# Antibody substitutions at the surface of Cx9C motif-containing protein 4

The target is Cx9C motif-containing protein 4, from flowering plants (Mesangiospermae). The site spans a helical face, the loop after it and the basic C-terminal stretch.

Target sequence: MAQASKEPCKKEACDIQACLSKNNFIPQKCLKVIELLDSCCAKCDYNSTHCASLSGLLKQKPKR

Starting antibody Fv, the initial lead: VH: EVQLVQSGAEVKKPGSSVKVSCKASGYTFTHRGISWVRQAPGQGLEWMGEIDPEDGDTYYAQKFQGRVTITADESTSTAYMELSSLRSEDTAVYYCARLFGYFIFVPDYWGQGTLVTVSS VL: NFMLTQPHSVSESPGKTVTISCTRSSGDIDDGTVQWYQQRPGSAPTTVIYRYDQRFSGVPDRFSGSIDSSSNSASLTISGLKTEDEADYYCQSYDGDNGVLVFGGGTKLTVL

The predicted pose of the binder on its target:
């Protein structure tokens, strides 16, 4: 039975978890799926628990 | 509809400071960064710096380090750029721009610009 | 730290196609994404293309973006030129190593 999601970006969050699991939790190997989550979150103005729970991955700003 | 509305034009003397405001609406202010870009007359766009309004983290272009201060006030949804020790070469239109996302750092919506004229 | 080089000006007739280049001086063009902005005289810039080839909301499909890794460049292509396309065009990329935005010098498009 398929369950409807109340919150956007669940698929993108799941894809990140799958990618991290496959790649020894090395985020640099998952940059494309992180980018897709950021794009999804921007469409809902980051108003999803999936965007909040993964915010650390989204805020990977380089140091100066 | 996302809007960034900037403060009005200013005329300044060399050696003084200017503080330009950028009031954001149409989205949750702390969910996007604000970048500041200037354009001298007849010249191209020059990045000055940016702020993450959620935690106040800032990045400044090295050229402006020590002269520019970028701040944000969540209660008024307003970002500020202050440039000190003004010189005639600082005469420019100053723009604020919203950054699309946290990972994808691209300006998407721009303010109308603020002309700052520095003359003796 | 790198520079983005654009031709100073380009011109073309209405109905024709123009391509504006944006060449990255060091590092790879496919690192840091490429954006394109349109600026009409007296107006603020507006976003045309983001992430190499994605059109911003409301931008006609006659505007397109691409990259060429062999020449280390990005391009903005405008087909079916209209007089309203006469503007300055800027490319922009992100230098992730230094945390800065880099703008090209701008290209003035004249529609003859």
């Amino acid at each position: 039975m398929a369950q409807a999601s109340k919150e956007p970006c669940k698929k993108e969050a799941c894809d990140i978890q799958a990618c991290l699991s496959k790649n020894n939790f090395i985020p640099q190997k998952c940059l494309k799926v992180i980018e897709l989550l950021d794009s999804c979150c921007a469409k809902c103005d980051y108003n999803s628990t999936h965007c909040a729970s993964l915010s650390g991955l989204l805020k990977q700003k380089p140091k100066r | 509809e996302v809007q960034l509305v900037q403060s009005g034009a200013e005329v300044k003397k060399p050696g003084s400071s200017v503080k330009v405001s950028c009031k954001a609406s149409g989205y949750t202010f702390t969910h996007r960064g604000i970048s500041w870009v200037r354009q001298a007359p007849g010249q191209g766009l020059e990045w000055m710096g940016e702020i993450d309004p959620e935690d106040g983290d800032t990045y400044y272009a090295q050229k402006f380090q020590g002269r520019v201060t970028i701040t944000a006030d969540e209660s008024t949804s307003t970002a500020y750029m202050e440039l000190s020790s003004l010189r005639s070469e600082d005469t420019a239109v100053y723009y604020c721009a919203r950054l699309f996302g946290y990972f994808i750092f691209v300006p998407d919506y721009w303010g109308q610009g603020t002309l700052v004229t520095v003359s003796s | 730290n790198f520079m983005l080089t654009q031709p100073h000006s380009v011109s073309e007739s209405p109905g024709k196609t123009v391509t504006i280049s944006c060449t990255r001086s060091s590092g790879d063009i496919d690192d840091g994404t490429v954006q394109w902005y349109q600026q009409r005289p007296g107006s603020a810039p507006t976003t045309v293309i983001y992430r190499y080839d994605q059109r911003f909301s409301g931008v006609p499909d006659r505007f397109s973006g691409s990259i060429d890794s062999s020449s280390n460049s990005a391009s903005l292509t405008i087909s079916g030129l209209k007089t309203e396309d006469e503007a300055d065009y800027y490319c922009q990329s992100y230098d992730g190593d230094n945390g800065v935005l880099v703008f090209g010098g701008g290209t003035k498009l004249t529609v003859l």

Structures and binding effects here are model predictions, so experiments might show something different. Numbering is sequential along each chain and follows no antibody scheme. Binder residues are marked VH or VL, and all others are the target's. Each mutant is made from the current lead and compared with it.

## The helical face and adjoining loop

Q: What does VH H31N do?

A: It is predicted to be harmless, with no gain, so the lead stays. In CDR-H1, the histidine hydrogen-bonds to the backbone of target D45 and rests against Y46. The mutant cannot be placed reliably, so contacts do not explain the tolerance.

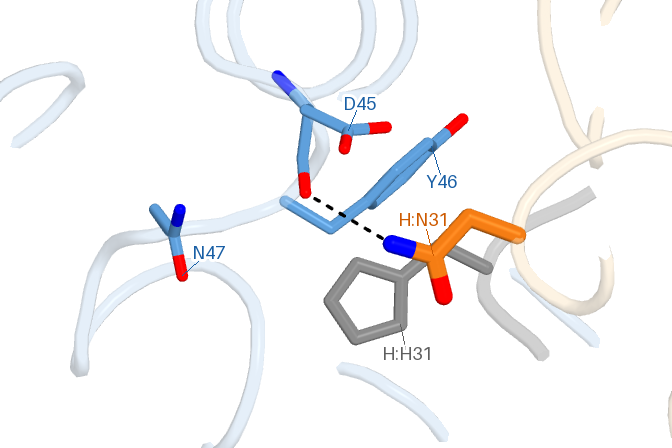
VH H31N near target D45, Y46 and N47, with the old side chain gray, the new one orange and target residues blue. These views use one predicted model apiece and draw its polar contacts as dashes; only those that persist from model to model count as bonds in the text.

Q: How does VH F100I fare?

A: It is predicted to be harmless and is not kept. This CDR-H3 phenylalanine lies against target S39 and A42, whereas isoleucine only grazes A42 and Y46. VL Y94 also loses contact with P62. An aromatic ring seems dispensable here.

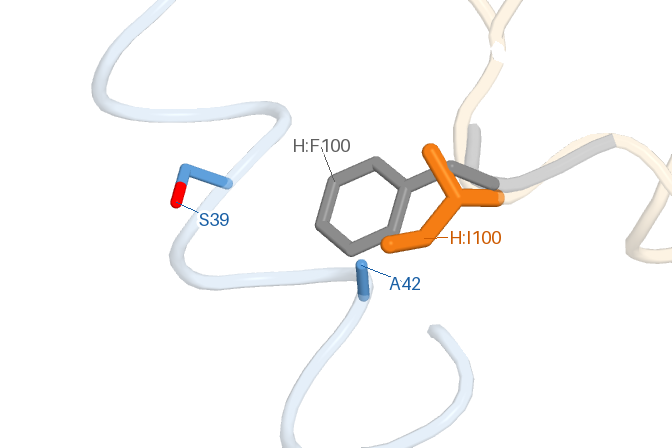
VH F100I beside target S39 and A42.

Q: What follows from VL R51H?

A: The substitution is predicted to be harmless, leaving the lead unchanged. The CDR-L2 arginine forms a salt bridge with target E35 and a hydrogen bond with S39. Histidine still touches E35 and hydrogen-bonds to it, while VH I104 gains contact with S39. A polar partner for E35 may suffice in this background.

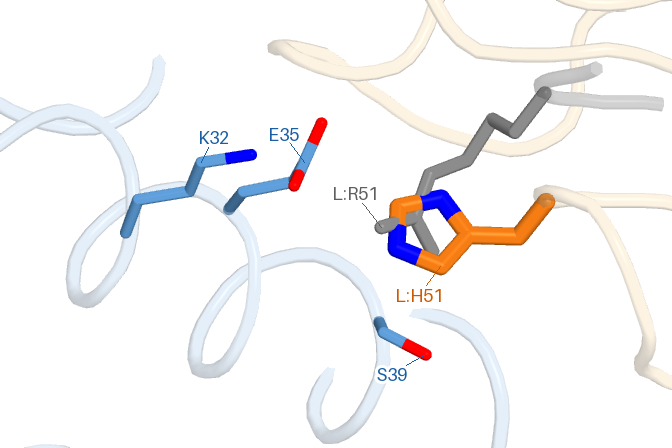
VL R51H with target K32, E35 and S39.

Q: What is the effect of VH R32K + VH G101R?

A: The pair is predicted to be harmful and is dropped. VH R32 makes a salt bridge with target D45, bonds to the A42 backbone and touches Y46, while VH G101 sits lightly against D38 and Y46. The mutant has no dependable placement. Lost arginine bonding or crowding at the glycine could be responsible.

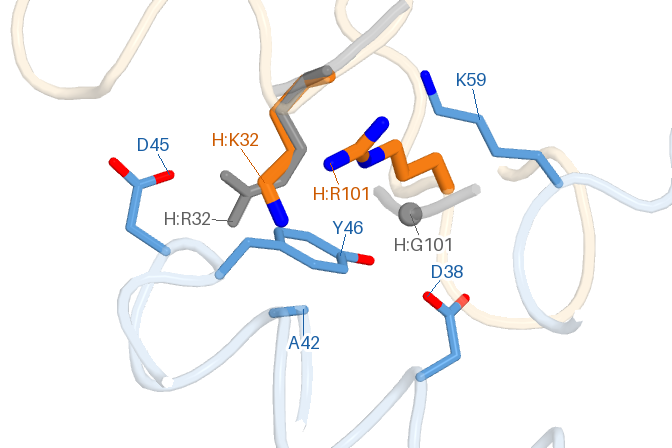
VH R32K + VH G101R laid onto the earlier design's pose, with target D38, A42, D45, Y46 and K59.

## CDR-H3, CDR-L3 and the target's tail

Q: How does VH Y102G + VL N98D compare with the current lead?

A: It is predicted to be harmful, and the lead stands. VH Y102 lies against target Y46, L58 and K59, and its backbone bonds to D38 and Y46. VL N98 only brushes R64. The mutant's pose is uncertain; glycine may remove packing and loosen CDR-H3, but neither substitution is tested alone.

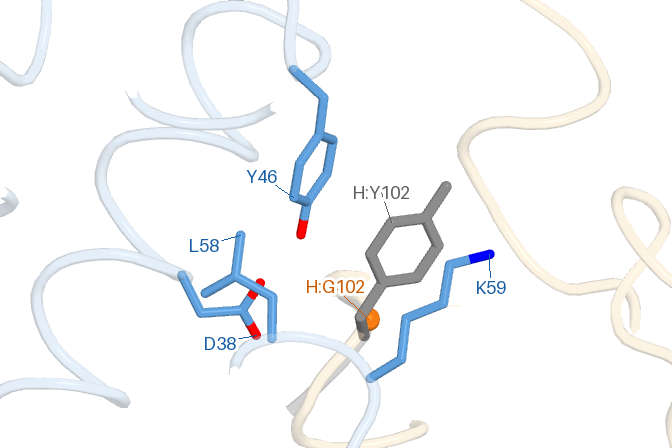
VH Y102G among target D38, Y46, L58 and K59.

Q: What happens with VH F100Y + VL V100W?

A: This mutant is predicted to be harmless and is not carried forward. The tyrosine retains contact with target A42 but not S39, and neither residue at VL 100 engages the target consistently. The pose shifts: VH E50 and VH F105 reach R64, while VH Y59 leaves K61 and VL Y94 leaves P62. These gains and losses may cancel.

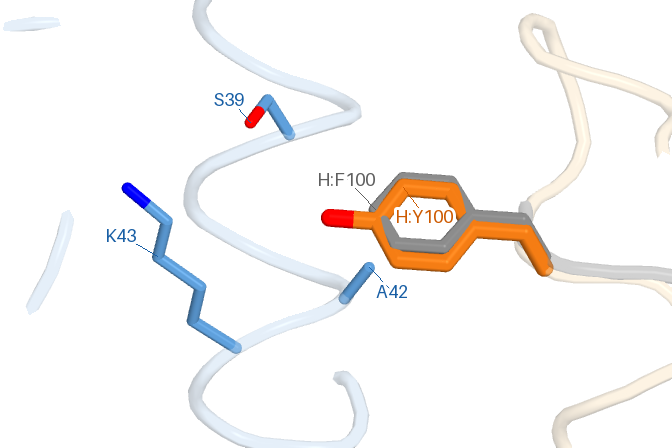
VH F100Y beside target S39, A42 and K43.

Q: What does VH F105P + VL G99Y do?

A: It is predicted to be helpful and becomes the current lead. Proline gives up the phenylalanine's contacts with target K61 and P62. In CDR-L3, the new tyrosine covers K61, P62 and R64, where glycine offered a backbone hydrogen bond to R64. Elsewhere, VH H31 gains packing against D45 and VH F100 against K43, although VH Y102 leaves L58 and VL Y94 leaves P62. Aromatic packing on the tail may work better from VL, but the credit belongs to the pair.

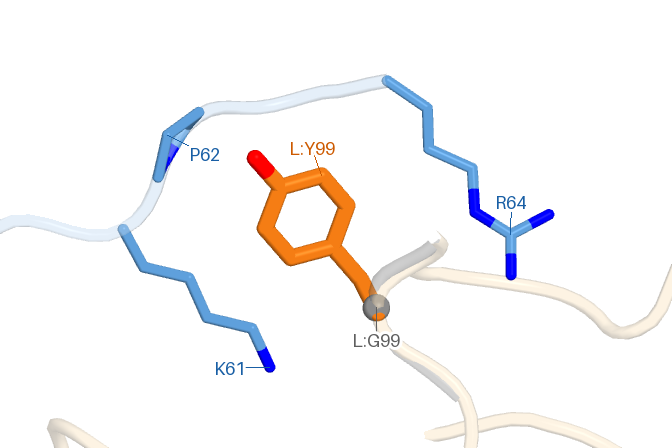
VL G99Y with target K61, P62 and R64, the old binder laid onto the new pose.

Q: How does VH Y102T fare?

A: It is predicted to be very helpful and takes over as the current lead. Threonine preserves the backbone bonds to target D38 and Y46 and the contact with K59, and replaces ring packing against Y46 with a hydrogen bond. Nearby, the VH F103 backbone bonds to that of L58, the VH I104 backbone bonds to D38, and VL R51 gains a salt bridge with D38, though VL Y99 loses P62. A compact polar residue probably lets the loop settle around D38.

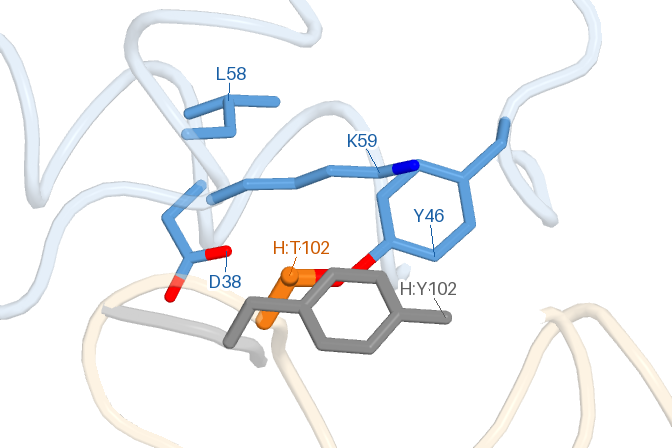
VH Y102T among target D38, Y46, L58 and K59.

## Around target D38

Q: What is the effect of VH R32K + VH F103L?

A: The combination is predicted to be very harmful and is discarded. VH R32 holds target A42 and D45. VH F103 nestles among L31, I34, E35, D38, L58, Q60 and P62, linking helix and tail. No reliable pose emerges for the mutant. Leucine may underfill that space, but VH R32K also appears in an earlier harmful pair and could contribute.

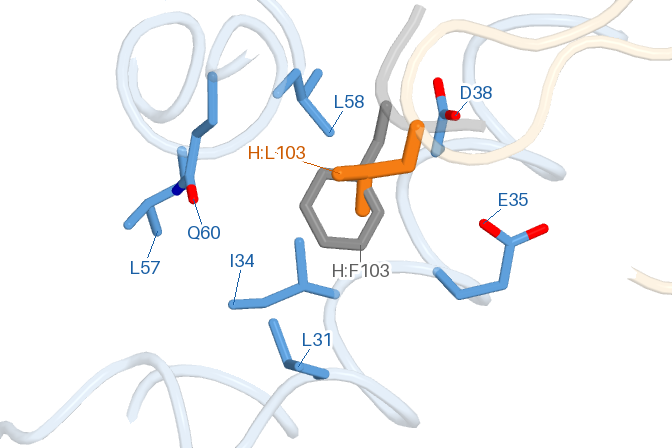
VH F103L among target L31, I34, E35, D38, L57, L58 and Q60.

Q: What follows from VH F100R + VH T102W?

A: This pair is predicted to be harmful, so the lead stays. Arginine touches target A42 but misses S39 and K43. Tryptophan lies against Y46, L58 and K59 without hydrogen-bonding to Y46. VH I104 loses its bond to D38, and VH F103 parts from L58. Bulk at VH 102 may unseat the loop, although the arginine could matter too.

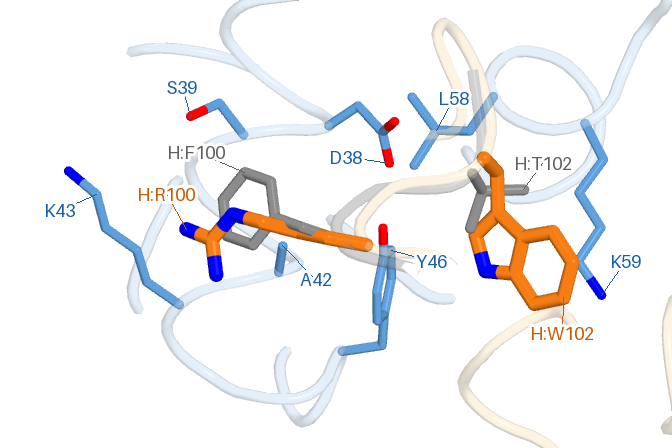
VH F100R + VH T102W with target D38, S39, A42, K43, Y46, L58 and K59.

Q: What does VH I104A do?

A: It is predicted to be very harmful and is rejected. Isoleucine presses against target E35 while its backbone bonds to D38; alanine maintains neither contact. VH F100 loses K43 and VH F103 loses L58, while VH T102 shifts its hydrogen bonding from Y46 to D38 and the L58 backbone. Alanine has the same backbone groups, so the larger side chain probably holds the loop in position.

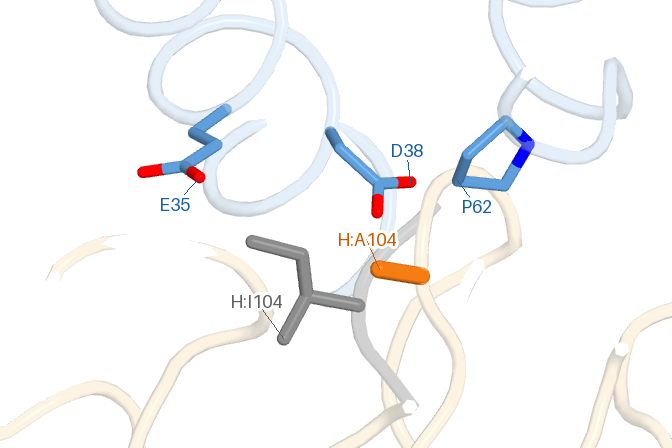
VH I104A near target E35, D38 and P62.

## The rim of the site

Q: How does VL D31L + VL G96I compare with the current lead?

A: The mutant is predicted to be helpful, and both substitutions are carried forward. In CDR-L1, aspartate's salt bridge with target R64 gives way to a glancing leucine contact with K32. The glycine grazes P62, and isoleucine finds no lasting partner. These contacts do not explain the gain. It may be indirect, since VL Q54 now hydrogen-bonds to K43 and VL Y99 regains P62.

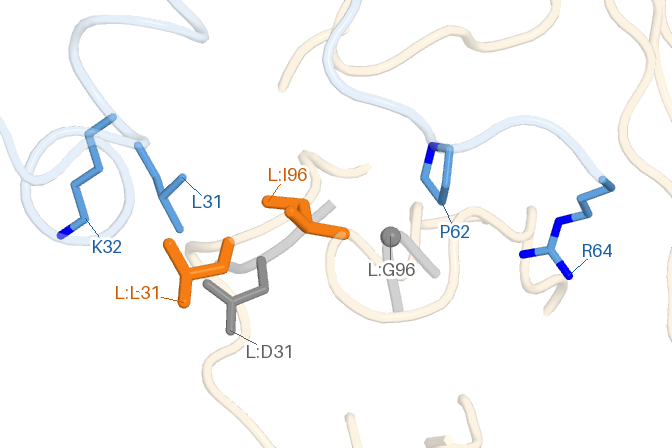
VL D31L + VL G96I with target L31, K32, P62 and R64.

Q: What happens with VH D52I + VH Y59F?

A: Together they are predicted to be harmful, and neither is kept. In CDR-H2, isoleucine removes a salt bridge with target K59. The tyrosine lies along K61 and R64, whereas phenylalanine only skims P62 and R64. VH T102 also loses its K59 contact and Y46 hydrogen bond. Poorer polar pairing with the basic tail is a plausible cause.

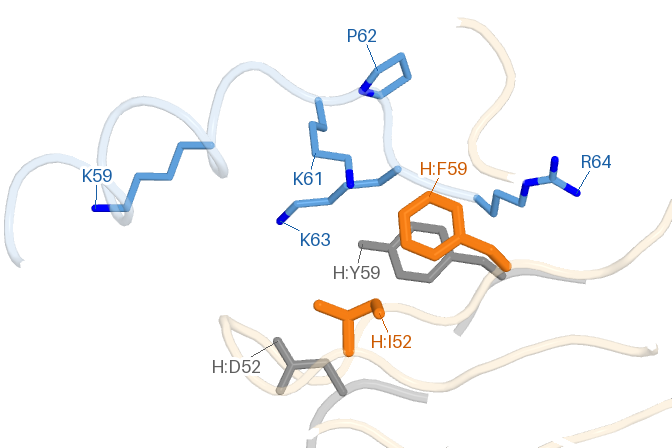
VH D52I + VH Y59F beside target K59, K61, P62, K63 and R64.

Q: What is the effect of VH R32Y + VL Y99G?

A: It is predicted to be very harmful, and the lead holds. The new tyrosine hydrogen-bonds to target D45 and touches Y46, but lacks arginine's salt bridge and its bond to the A42 backbone. Glycine strips away the ring covering K61 and P62. VH T28 bonds to D45 in place of VH H31, and VH E54 loses K59. Both ends of the site change, so the cost cannot be assigned to either substitution.

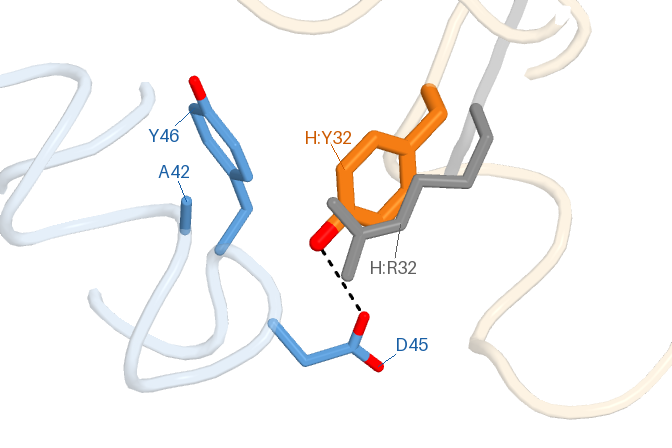
VH R32Y near target A42, D45 and Y46.

## Along the helix from I34 to K43

Q: How does VH F100Y + VL Y50L fare?

A: This mutant is predicted to be harmful and is set aside. The new tyrosine keeps target A42 but loses S39 and K43. VL Y50, a framework residue, leans on K43; leucine does not, and the VL Q54 bond to K43 also disappears. VH F100Y is tolerated in an earlier pair, which casts suspicion on VL Y50L, although the backgrounds differ.

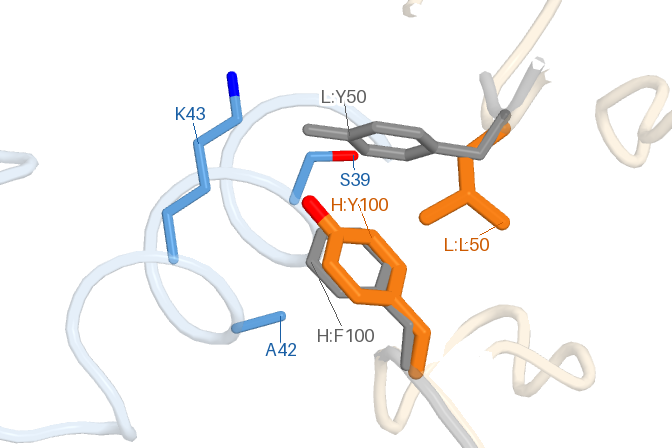
VH F100Y + VL Y50L with target S39, A42 and K43.

Q: What does VL R51Y do?

A: It is predicted to be very harmful and is not adopted. In the current lead, arginine forms salt bridges with target E35 and D38 and hydrogen-bonds to S39. Tyrosine merely rests against S39, and VL Y50 loses K43. Histidine, tolerated in the starting design, still bonds to E35, so the likely problem is leaving the acidic patch without a polar partner here.

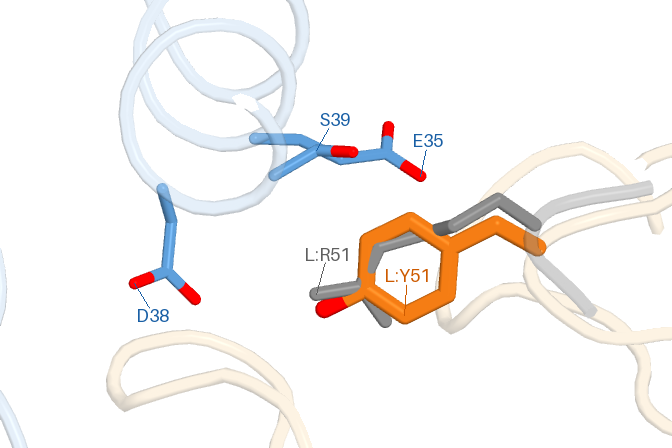
VL R51Y beside target E35, D38 and S39.

Q: What follows from VH T102Y?

A: The reversion is predicted to be harmful, so threonine stays. Tyrosine makes backbone bonds to target D38 and Y46, but trades the side-chain bond to Y46 for packing and loses L58. Both VH I104 and VL R51 lose their bonds to D38. This largely mirrors VH Y102T and supports the inference that a large ring disturbs its neighbours.

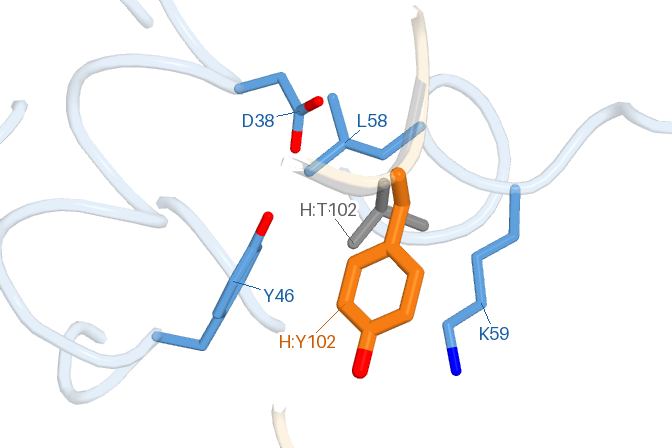
VH T102Y among target D38, Y46, L58 and K59.

Q: What happens with VH F103Y + VL Y94F?

A: The pair is predicted to be harmless and does not displace the lead. The new tyrosine keeps target I34, D38 and L58, loses E35 and adds a backbone bond with L58. K61 loses its hydrogen bond from VL Y94 and its salt bridge with VH E50, but gains a bond with the VH T102 backbone. Either ring seems to fit at VH 103.

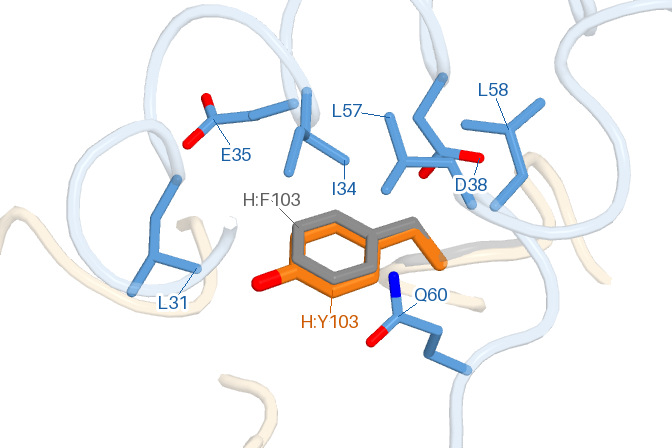
VH F103Y among target L31, I34, E35, D38, L57, L58 and Q60.

## The whole interface

The best design carries VH Y102T + VH F105P + VL D31L + VL G96I + VL G99Y and is predicted to be far better than the start.

Final sequence: VH: EVQLVQSGAEVKKPGSSVKVSCKASGYTFTHRGISWVRQAPGQGLEWMGEIDPEDGDTYYAQKFQGRVTITADESTSTAYMELSSLRSEDTAVYYCARLFGTFIPVPDYWGQGTLVTVSS VL: NFMLTQPHSVSESPGKTVTISCTRSSGDIDLGTVQWYQQRPGSAPTTVIYRYDQRFSGVPDRFSGSIDSSSNSASLTISGLKTEDEADYYCQSYDIDNYVLVFGGGTKLTVL

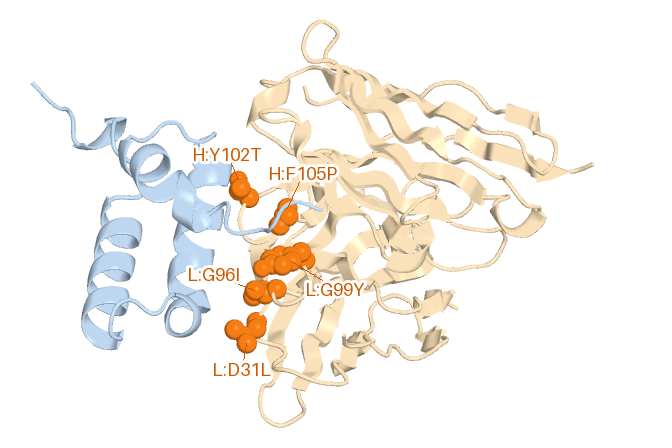
The final complex, with the target pale blue, the binder pale orange and side chains that differ from the start as orange spheres.

At the centre, the predictions favor a CDR-H3 whose backbone bonds to target D38. That goes with a compact, polar threonine at VH 102, an aromatic ring at VH 103 against I34 and L58, and a substantial hydrophobic side chain, isoleucine, at VH 104. VH 100 appears more forgiving.

Around this core, they favor complementary charges: arginine at VL 51 for E35 and D38, arginine at VH 32 for D45, and acidic residues at VH 52 and VH 54 for K59. Tyrosines at VL 50, VH 59 and VL 99, the last paired with proline at VH 105, cover K43 and the tail. Apart from VL 51, support for these outer positions comes from contacts and paired substitutions, so it is less certain.

The predictions argue against large rings at VH 102, alanine at VH 104 and tyrosine at VL 51. More tentatively, they disfavor glycine at VH 102, leucine at VH 103, replacing VH R32, and removing the acidic and aromatic partners of the target's tail.